# Mutating a minibinder against an Endozoicomonas helix-turn-helix protein

The target is a helix-turn-helix domain-containing protein from Endozoicomonas.

Target sequence: MDIEDLIIKGHLPSEVICTPKAFAQSLDISEHVVRHWMKQGLLPLFRIGRRVFINMLLLREQIAKGQNNIPLK

Starting binder: SSEAERRLRRAIKGLDEPVDGLSDAEKEKANNLIDAIVVLIPAIAVLGSKEAVRLTGELLKVLKSLAGEWSPPLARAVNDLERAYNEWLRAR

In silico complex, binder last:
């Protein structure tokens, strides 16, 4: 399996944190929408240096508690 | 363990400046590879994913090869990342 194909096709294990691109792909929406949600504070984030990711564990917890404010399918 | 994690975070942050020196096409490839590695590290830490260990090793090899071709500052930063990652992995 080609590593670049794994990254492009979204098969990267993203259970803990996730890139905005992979998150957008999983929801079949544009990355622009996801980044807008991130800018508006609607998604829990993980930051390291200038890199920003979606905190998937915290997001799943928020969804389970009914505390998520984004329009999900 | 805690010290190894702190050094790993510092090494990841240390990639930011060298990446700024790349062409736009190189930046895109570099950032995709770096982001994939950063995503896999918490999967190793939290879930113990052996797949994530294998994939991270493969991605580091690719990034190291490209950095050596593109930019000495990036190559040094990637070598620092690889060293910090291996120390962190062994300390687990």
């Amino acid at each position: 399996m080609d590593i670049e194909d794994l990254i492009i096709k979204g098969h990267l294990p993203s259970e803990v944190i996730c890139t905005p691109k992979a998150f957008a792909q999983s929801l079949d929406i544009s990355e622009h929408v996801v980044r807008h949600w991130m800018k508006q504070g609607l998604l829990p984030l993980f930051r390291i240096g200038r890199r920003v990711f979606i905190n998937m564990l915290l997001l799943r917890e928020q969804i389970a508690k009914g505390q998520n404010n984004i329009p999900l399918k | 363990s805690s010290e190894a994690e702190r050094r790993l975070r510092r090494a990841i942050k240390g990639l930011d400046e060298p990446v700024d020196g790349l062409s736009d096409a190189e930046k895109e490839k570099a950032n995709n590879l770096i982001d994939a590695i950063v995503v896999l590290i918490p999967a190793i830490a939290v879930l113990g994913s052996k797949e994530a260990v294998r994939l991270t090793g493969e991605l580091l090899k690719v990034l190291k090869s490209l950095a050596g071709e593109w930019s000495p500052p990036l190559a040094r930063a990637v070598n620092d990342l690889e060293r910090a990652y291996n120390e962190w992995l062994r300390a687990r």

All structures and binding changes here are computational predictions, not experimental observations.

## 1. L55R

Binder Leu55, in helix 3, packs against target Leu6. Versus the starting design, our first baseline, L55R is predicted to bind about equally well. The arginine touches target Gly10 and hydrogen bonds to its backbone, while binder Leu59 loses target Ile3. The polar gain may just offset the lost packing. The baseline stays.

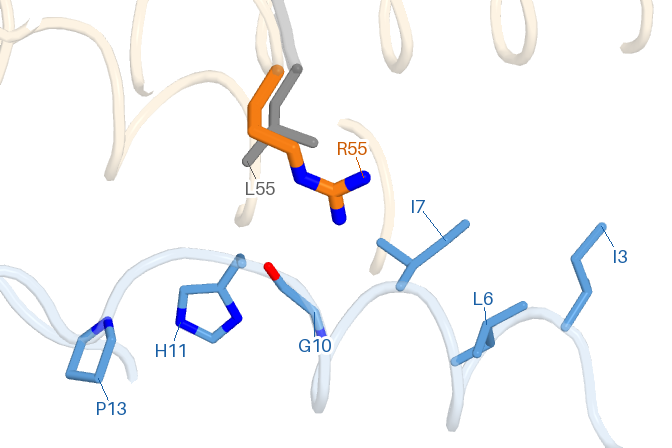
L55R near target Leu6 and Gly10, with the old side chain gray, the new one orange and target residues blue. These views use one predicted model apiece and draw its polar contacts as dashes; the text counts only contacts that most of the models share.

## 2. A36F

Binder Ala36, in helix 2, sits against target Ile7 and Leu12. With A36F, predicted binding suffers. The ring reaches no new partners, so it probably adds bulk where a methyl group already fits. Ala36 stays.

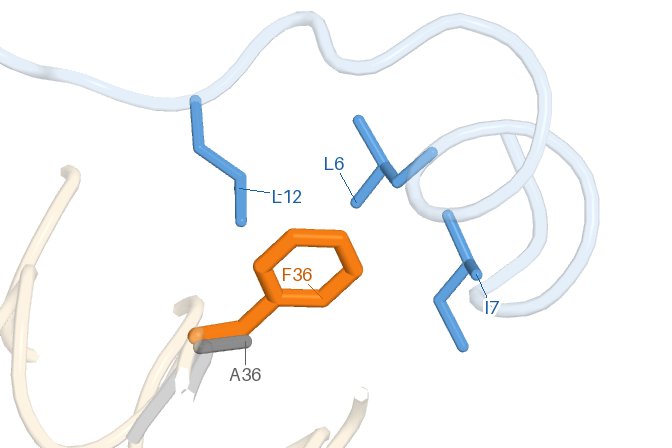
A36F with target Leu6, Ile7 and Leu12.

## 3. N32D

Binder Asn32, in helix 2, has no steady target contact. N32D is expected to improve binding. The aspartate forms a salt bridge with target Lys21, likely helping by adding a complementary charge with little change in shape. This becomes the baseline.

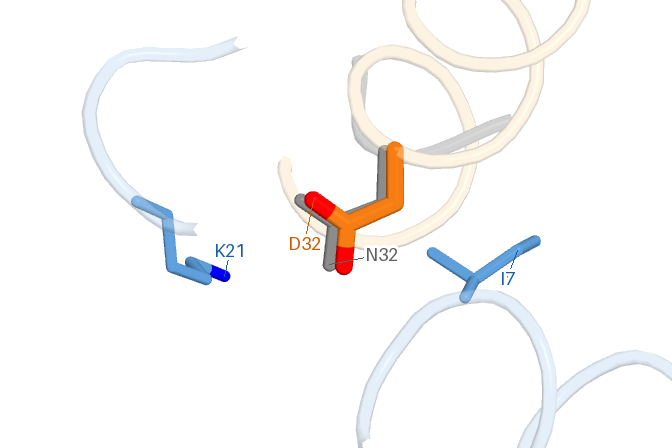
N32D with target Ile7 and Lys21.

## 4. D35N

Binder Asp35, in helix 2, forms a salt bridge with target Arg51 and packs on target Phe53. Versus the baseline, D35N binds about equally well in the model. Asparagine keeps the packing and hydrogen bonds to Arg51, suggesting that a neutral polar partner is enough. The baseline keeps Asp35.

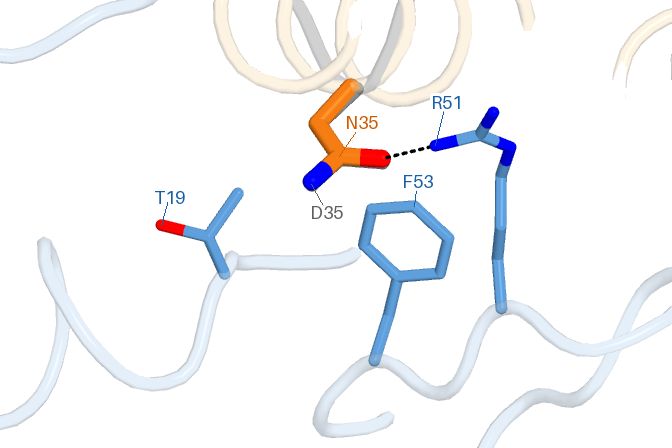
D35N with target Thr19, Arg51 and Phe53.

## 5. D16E, L33A, A43Q and L55R

Binder Asp16, in helix 1, lies against target Arg50, hydrogen bonds to its backbone and pairs with target Arg51. Binder Leu33 only grazes target Ile3 and Ile7, while binder Ala43 and Leu55 brush target Val16 and Pro13, respectively. With these mutations together, predicted binding improves, and all four enter the baseline.

Glu16 packs on target Gly49 and Arg50, makes backbone hydrogen bonds with Arg50 and moves the salt bridge there. Gln43 rests on target Glu15, while Ala33 and Arg55 have no steady contact. The longer acid may suit this loop better, but no mutation can be credited individually.

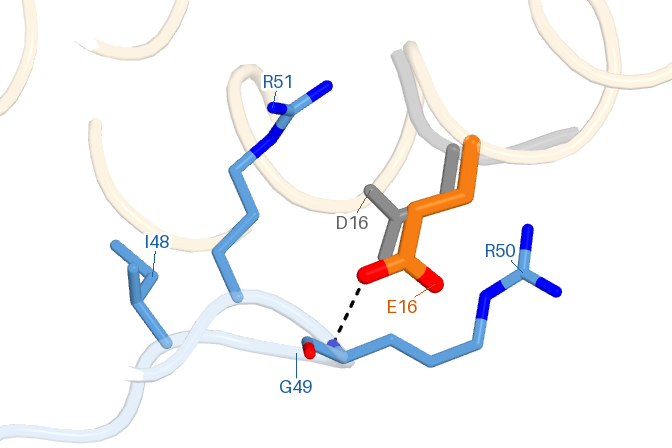
D16E with target Ile48, Gly49, Arg50 and Arg51.

## 6. E16L

Binder Glu16 holds target Arg50 through charge, hydrogen bonds and packing, and also touches target Gly49. E16L is expected to weaken binding greatly. Leucine packs on target Arg50 and Arg51, but the polar bonds vanish, the pose shifts and binder Asp20 loses its own bridge to Arg50. The acid appears to anchor this end of the interface, and it stays.

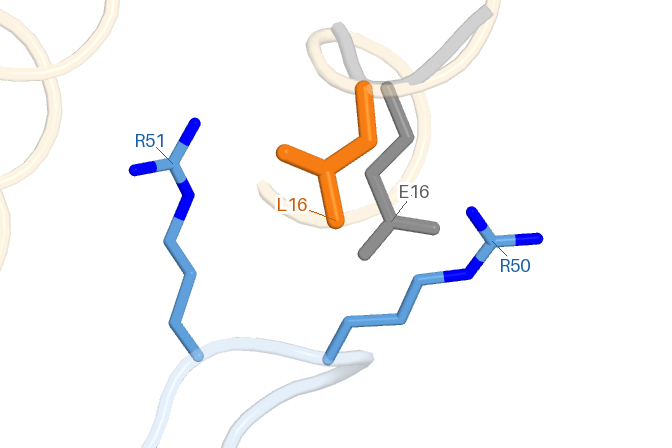
E16L with target Arg50 and Arg51, the old binder laid onto the new pose.

## 7. V39L

Binder Val39, in helix 2, packs against target Glu15, Ile17 and Phe53. Versus the baseline, V39L is predicted to bind far worse. No reliable pose emerges, so there are no new contacts to read. Plausibly, the site is too snug for a longer, differently branched side chain. Val39 stays.

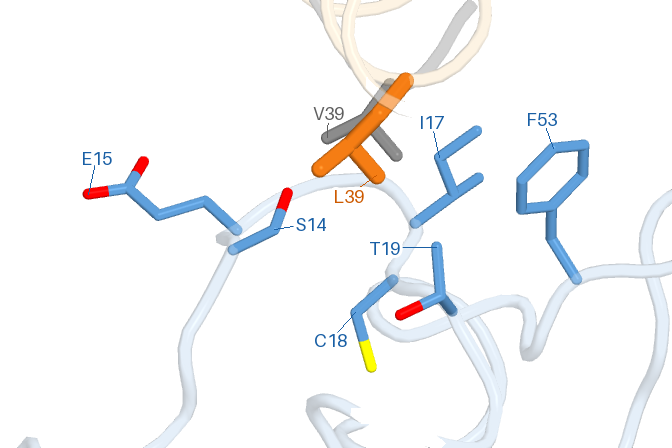
V39L with target residues including Glu15, Ile17 and Phe53.

## 8. P42A

Binder Pro42, within helix 2, touches target Val16 and Ile17. With P42A, modelled binding improves. Alanine keeps both contacts, binder Ala36 and Leu40 gain packing on target Leu12, and binder Val39 trades target Glu15 for Pro13. Removing proline restores a backbone hydrogen bond donor, which may let the helix settle better on this hydrophobic patch. Ala42 joins the baseline.

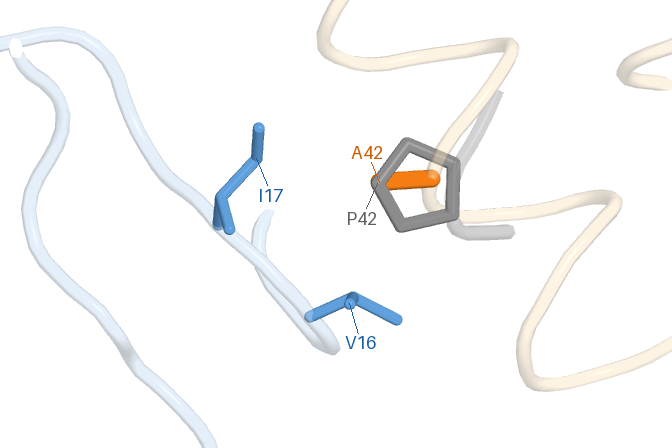
P42A with target Val16 and Ile17, the old binder laid onto the new pose.

## 9. E69R

Binder Glu69, in helix 3, makes no lasting target contact. E69R is expected to improve binding. Arginine forms a salt bridge with target Glu4. Binder Lys29 also pairs with target Asp5 and joins binder Ala33 against target Ile8, though some contacts elsewhere drop away. The target's acidic N-terminal region probably favors the reversed charge. This is the new baseline.

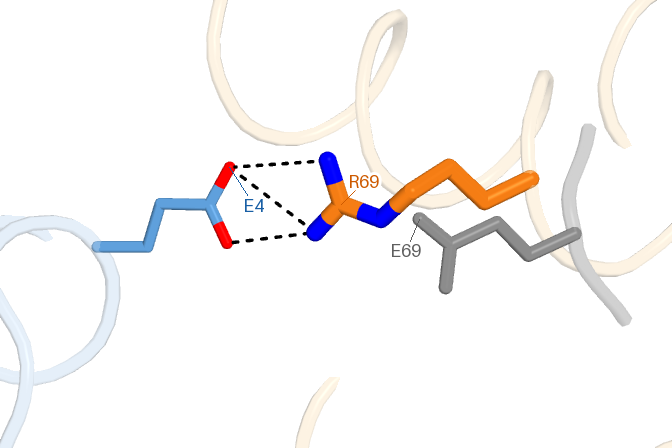
E69R with target Glu4.

## 10. E58D

Binder Glu58, in helix 3, only skims target Ile7. Versus the baseline, E58D is predicted to bind about as well. Aspartate is just as peripheral, which likely explains the indifference, although binder Val39 picks up target Leu12. Glu58 stays.

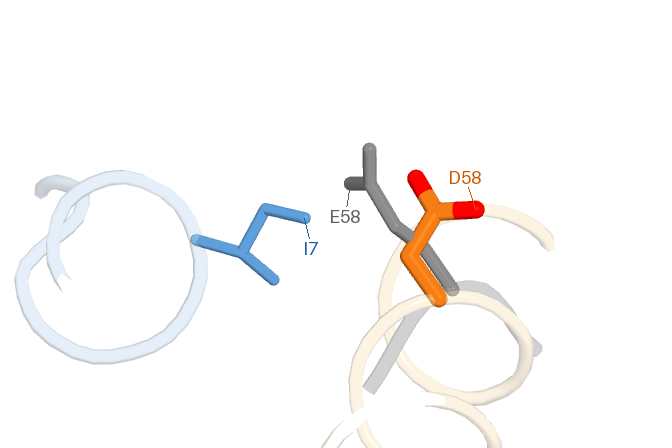
E58D with target Ile7.

## 11. V46M

Binder Val46, in helix 2, rests on target Val16. With V46M, predicted binding is essentially unaffected. Methionine keeps that contact and reaches target Leu57, but the extra packing may only repay the cost of ordering a flexible side chain. The baseline is unchanged.

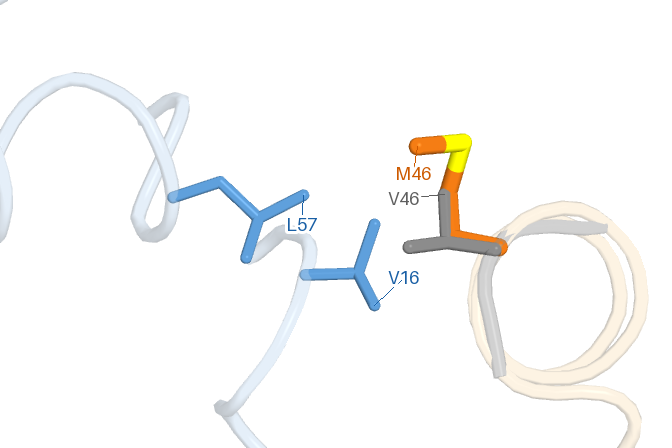
V46M with target Val16 and Leu57.

## 12. R9M

Binder Arg9, in helix 1, lies across target Phe46 and Ile48. R9M is expected to leave binding about as is. Methionine keeps Ile48 and loses Phe46, suggesting that neither the charge nor the Phe46 contact matters much. Arg9 stays.

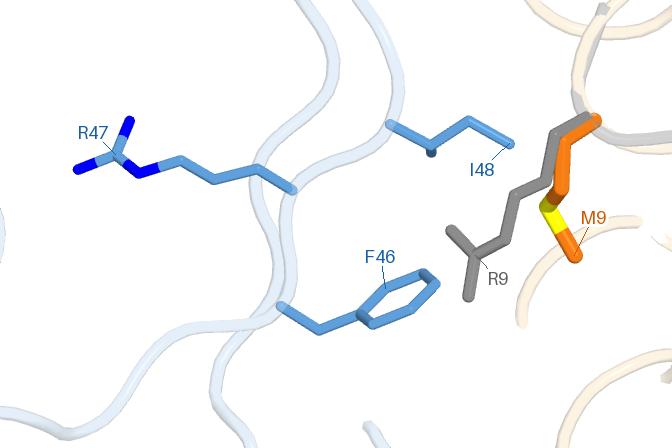
R9M with target Phe46, Arg47 and Ile48.

## 13. L59E

Binder Leu59, in helix 3, packs against target Ile7 and Ile8. Versus the baseline, L59E binds worse in the model. Glutamate finds no steady partner, binder Lys29 and Ala33 let go of Ile8, and Lys29 loses target Asp5. New contacts with target Val16 and Thr19 do not compensate. A charge probably sits poorly against these isoleucines, so Leu59 stays.

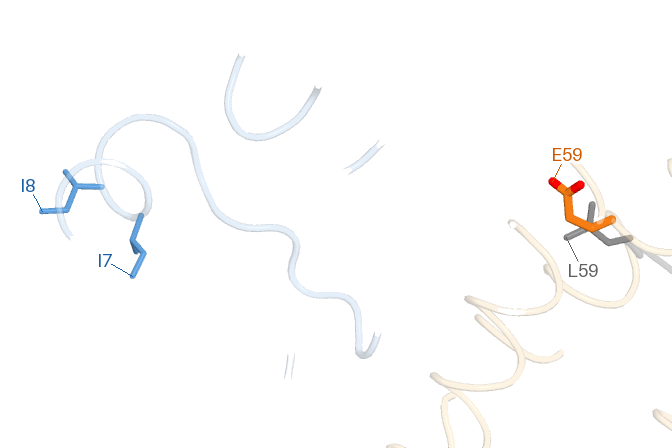
L59E with target Ile7 and Ile8.

## 14. K29E, L40E, S65E and L66M

In helix 2, binder Lys29 contacts target Asp5 and Ile8, and binder Leu40 covers target Leu12 and Pro13. In helix 3, binder Ser65 hydrogen bonds to target Glu4, and binder Leu66 grazes target Glu4 and Ile8. With this set, predicted binding suffers. None of the replacements holds a steady contact. Acids facing an acidic region and lost hydrophobic packing are both plausible causes, but they cannot be separated. The baseline stands.

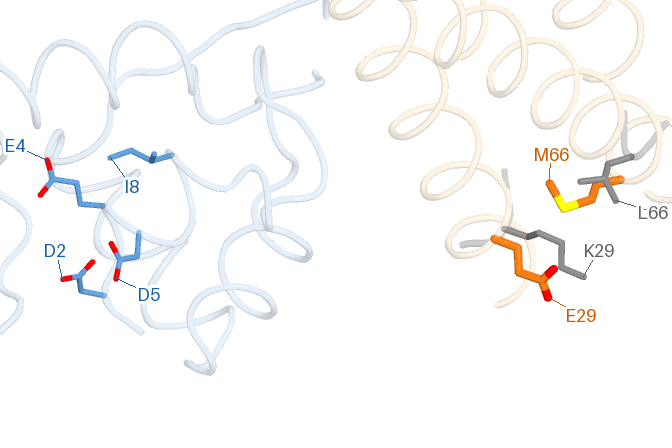
K29E and L66M with target Asp2, Glu4, Asp5 and Ile8.

## 15. D20F, D32E, I34H and L59F

Binder Asp20, in helix 1, pairs with target Arg50, and binder Asp32 now only brushes target Ile8 and Lys21. Binder Ile34 lies on target Arg51, and binder Leu59 on target Ile7 and Ile8. The combination is expected to weaken binding and is dropped.

Glu32 packs on target Ile7, His34 adds a hydrogen bond to target Arg51, and Phe59 touches target Leu6, Ile7 and Leu12. However, Phe20 has no steady partner, and binder Glu16 also loses its salt bridge to target Arg50. Losing that charge pairing may outweigh the gains, though no single mutation is isolated.

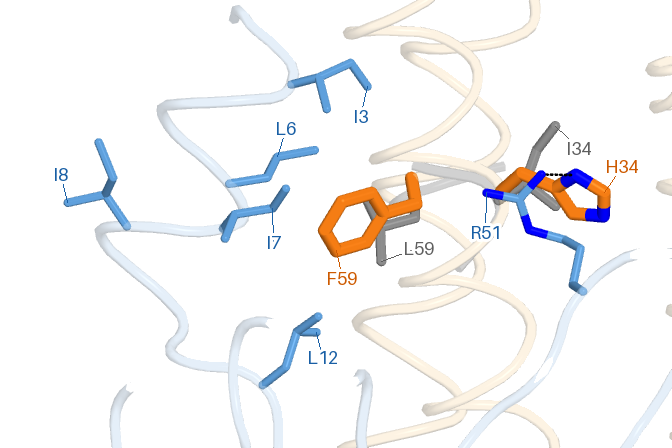
L59F and I34H with target residues including Leu6, Ile7, Leu12 and Arg51.

## 16. K13H, I34E, V39L and R69N

Binder Lys13 packs on target Ile48 and Gly49, binder Ile34 on target Arg51, and binder Val39 on target Ile17 and Phe53. Binder Arg69 pairs with target Glu4. Versus the baseline, this variant is predicted to bind far worse, and no dependable pose is found. V39L alone did the same earlier and may be sufficient, so we learn little about the others. None is kept.

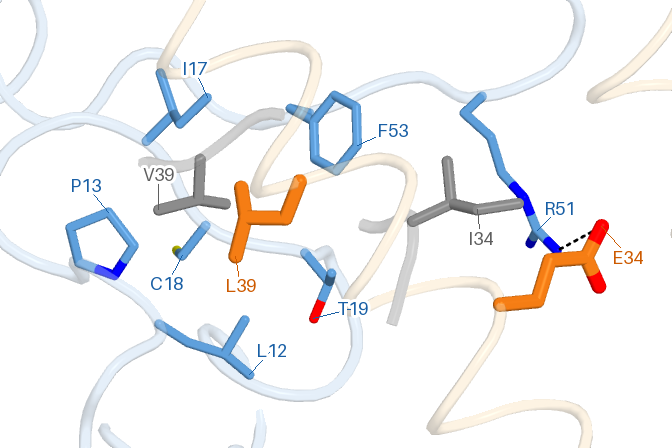
V39L and I34E with target residues including Ile17, Arg51 and Phe53.

## 17. R9K

Binder Arg9 touches target Phe46 and Ile48. With R9K, computed binding is largely unaffected. Like methionine, lysine retains only Ile48, so a long aliphatic stretch seems to be enough here. The baseline keeps arginine.

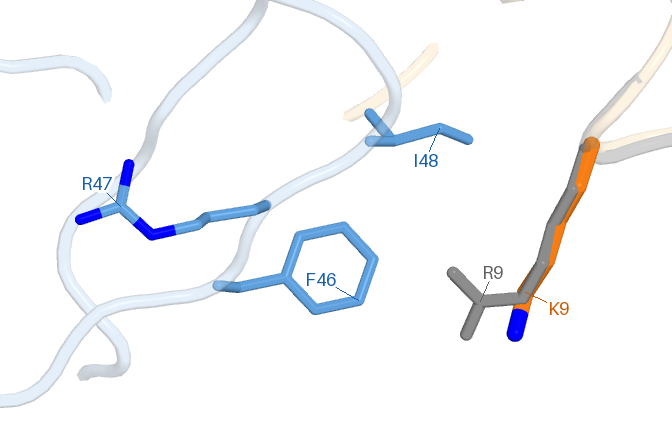
R9K with target Phe46, Arg47 and Ile48.

## 18. K29R

Binder Lys29 pairs with target Asp5 and leans on target Ile8. K29R is expected to leave binding roughly as is. Arginine bridges to target Asp2, Glu4 and Asp5 but gives up Ile8. Spreading the same charge over more acids may add little, or the lost packing may cancel the gain. Lys29 stays.

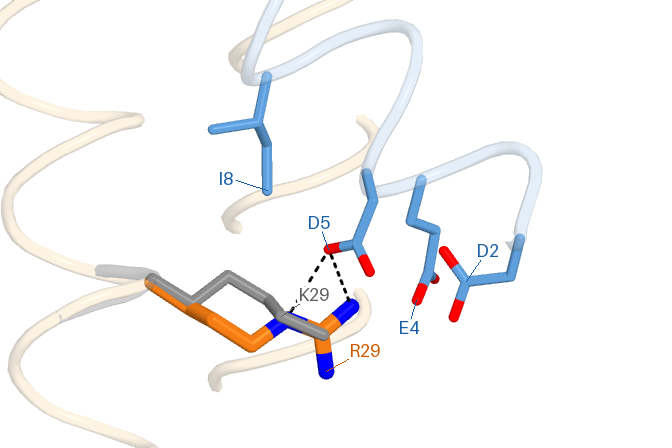
K29R with target Asp2, Glu4, Asp5 and Ile8.

## 19. A36G, L40I, L47M and R69L

Binder Ala36 touches target Leu12, binder Leu40 covers target Leu12 and Pro13, and binder Leu47 meets target Val16. Binder Arg69 bridges to target Glu4. Versus the baseline, the set is predicted to bind worse.

Ile40 keeps its partners and Met47 adds target Glu15, but Gly36 hardly reaches Leu12. Leu69 has no steady contact, and binder Ser65 loses Glu4 too. Losing the bridge is a likely contributor, given variant 9, though glycine could also loosen helix 2. The set is dropped.

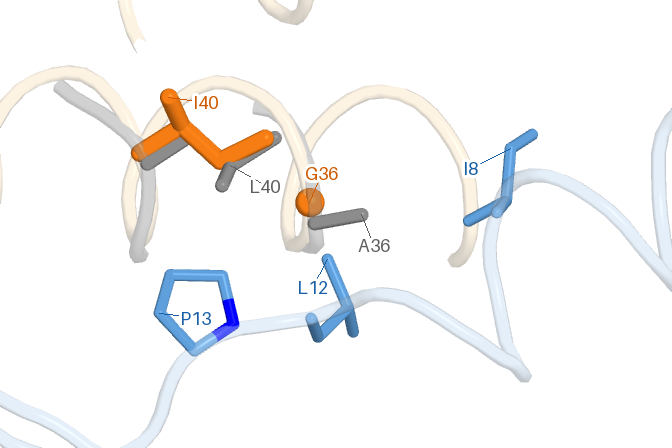
L40I and A36G with target Ile8, Leu12 and Pro13.

## What the predictions favor for this target

The best design is variant 9, carrying D16E, N32D, L33A, P42A, A43Q, L55R and E69R. It is predicted to bind far better than the start, with a confidently modelled interface.

Final binder: SSEAERRLRRAIKGLEEPVDGLSDAEKEKANDAIDAIVVLIAQIAVLGSKEAVRRTGELLKVLKSLAGRWSPPLARAVNDLERAYNEWLRAR

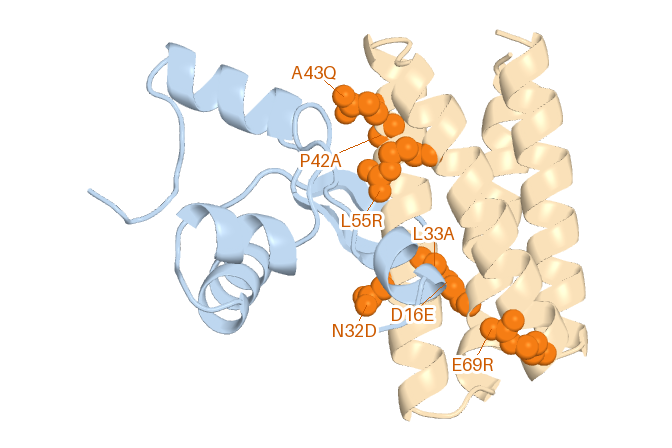
The final complex, with the target pale blue, the binder pale orange and side chains that differ from the start as orange spheres.

In the center, the predictions favor closely fitting hydrophobic side chains on binder helix 2: Ala36 and Leu40 on target Leu12, Val39 on target Ile17 and Phe53, and alanine rather than proline at 42, against target Val16 and Ile17. In helix 3, binder Leu59 covers target Ile7 and Ile8.

On the flanks, they favor complementary charge. Binder Glu16 and Asp20 meet target Arg50, while binder position 35 can offer target Arg51 an acid or an amide. Binder Arg69 and a basic residue at 29 face target Glu4 and Asp5. Aspartate at binder position 32 is favored too, although its bridge to target Lys21 does not persist.

Binder positions 9, 46 and 58 tolerate the replacements tried, without a predicted gain. The models argue against extra bulk at 36 or 39, leucine at 16 and an acid at 59. Less certainly, since the evidence includes grouped mutations, avoid placing acids opposite the target's acidic N-terminus.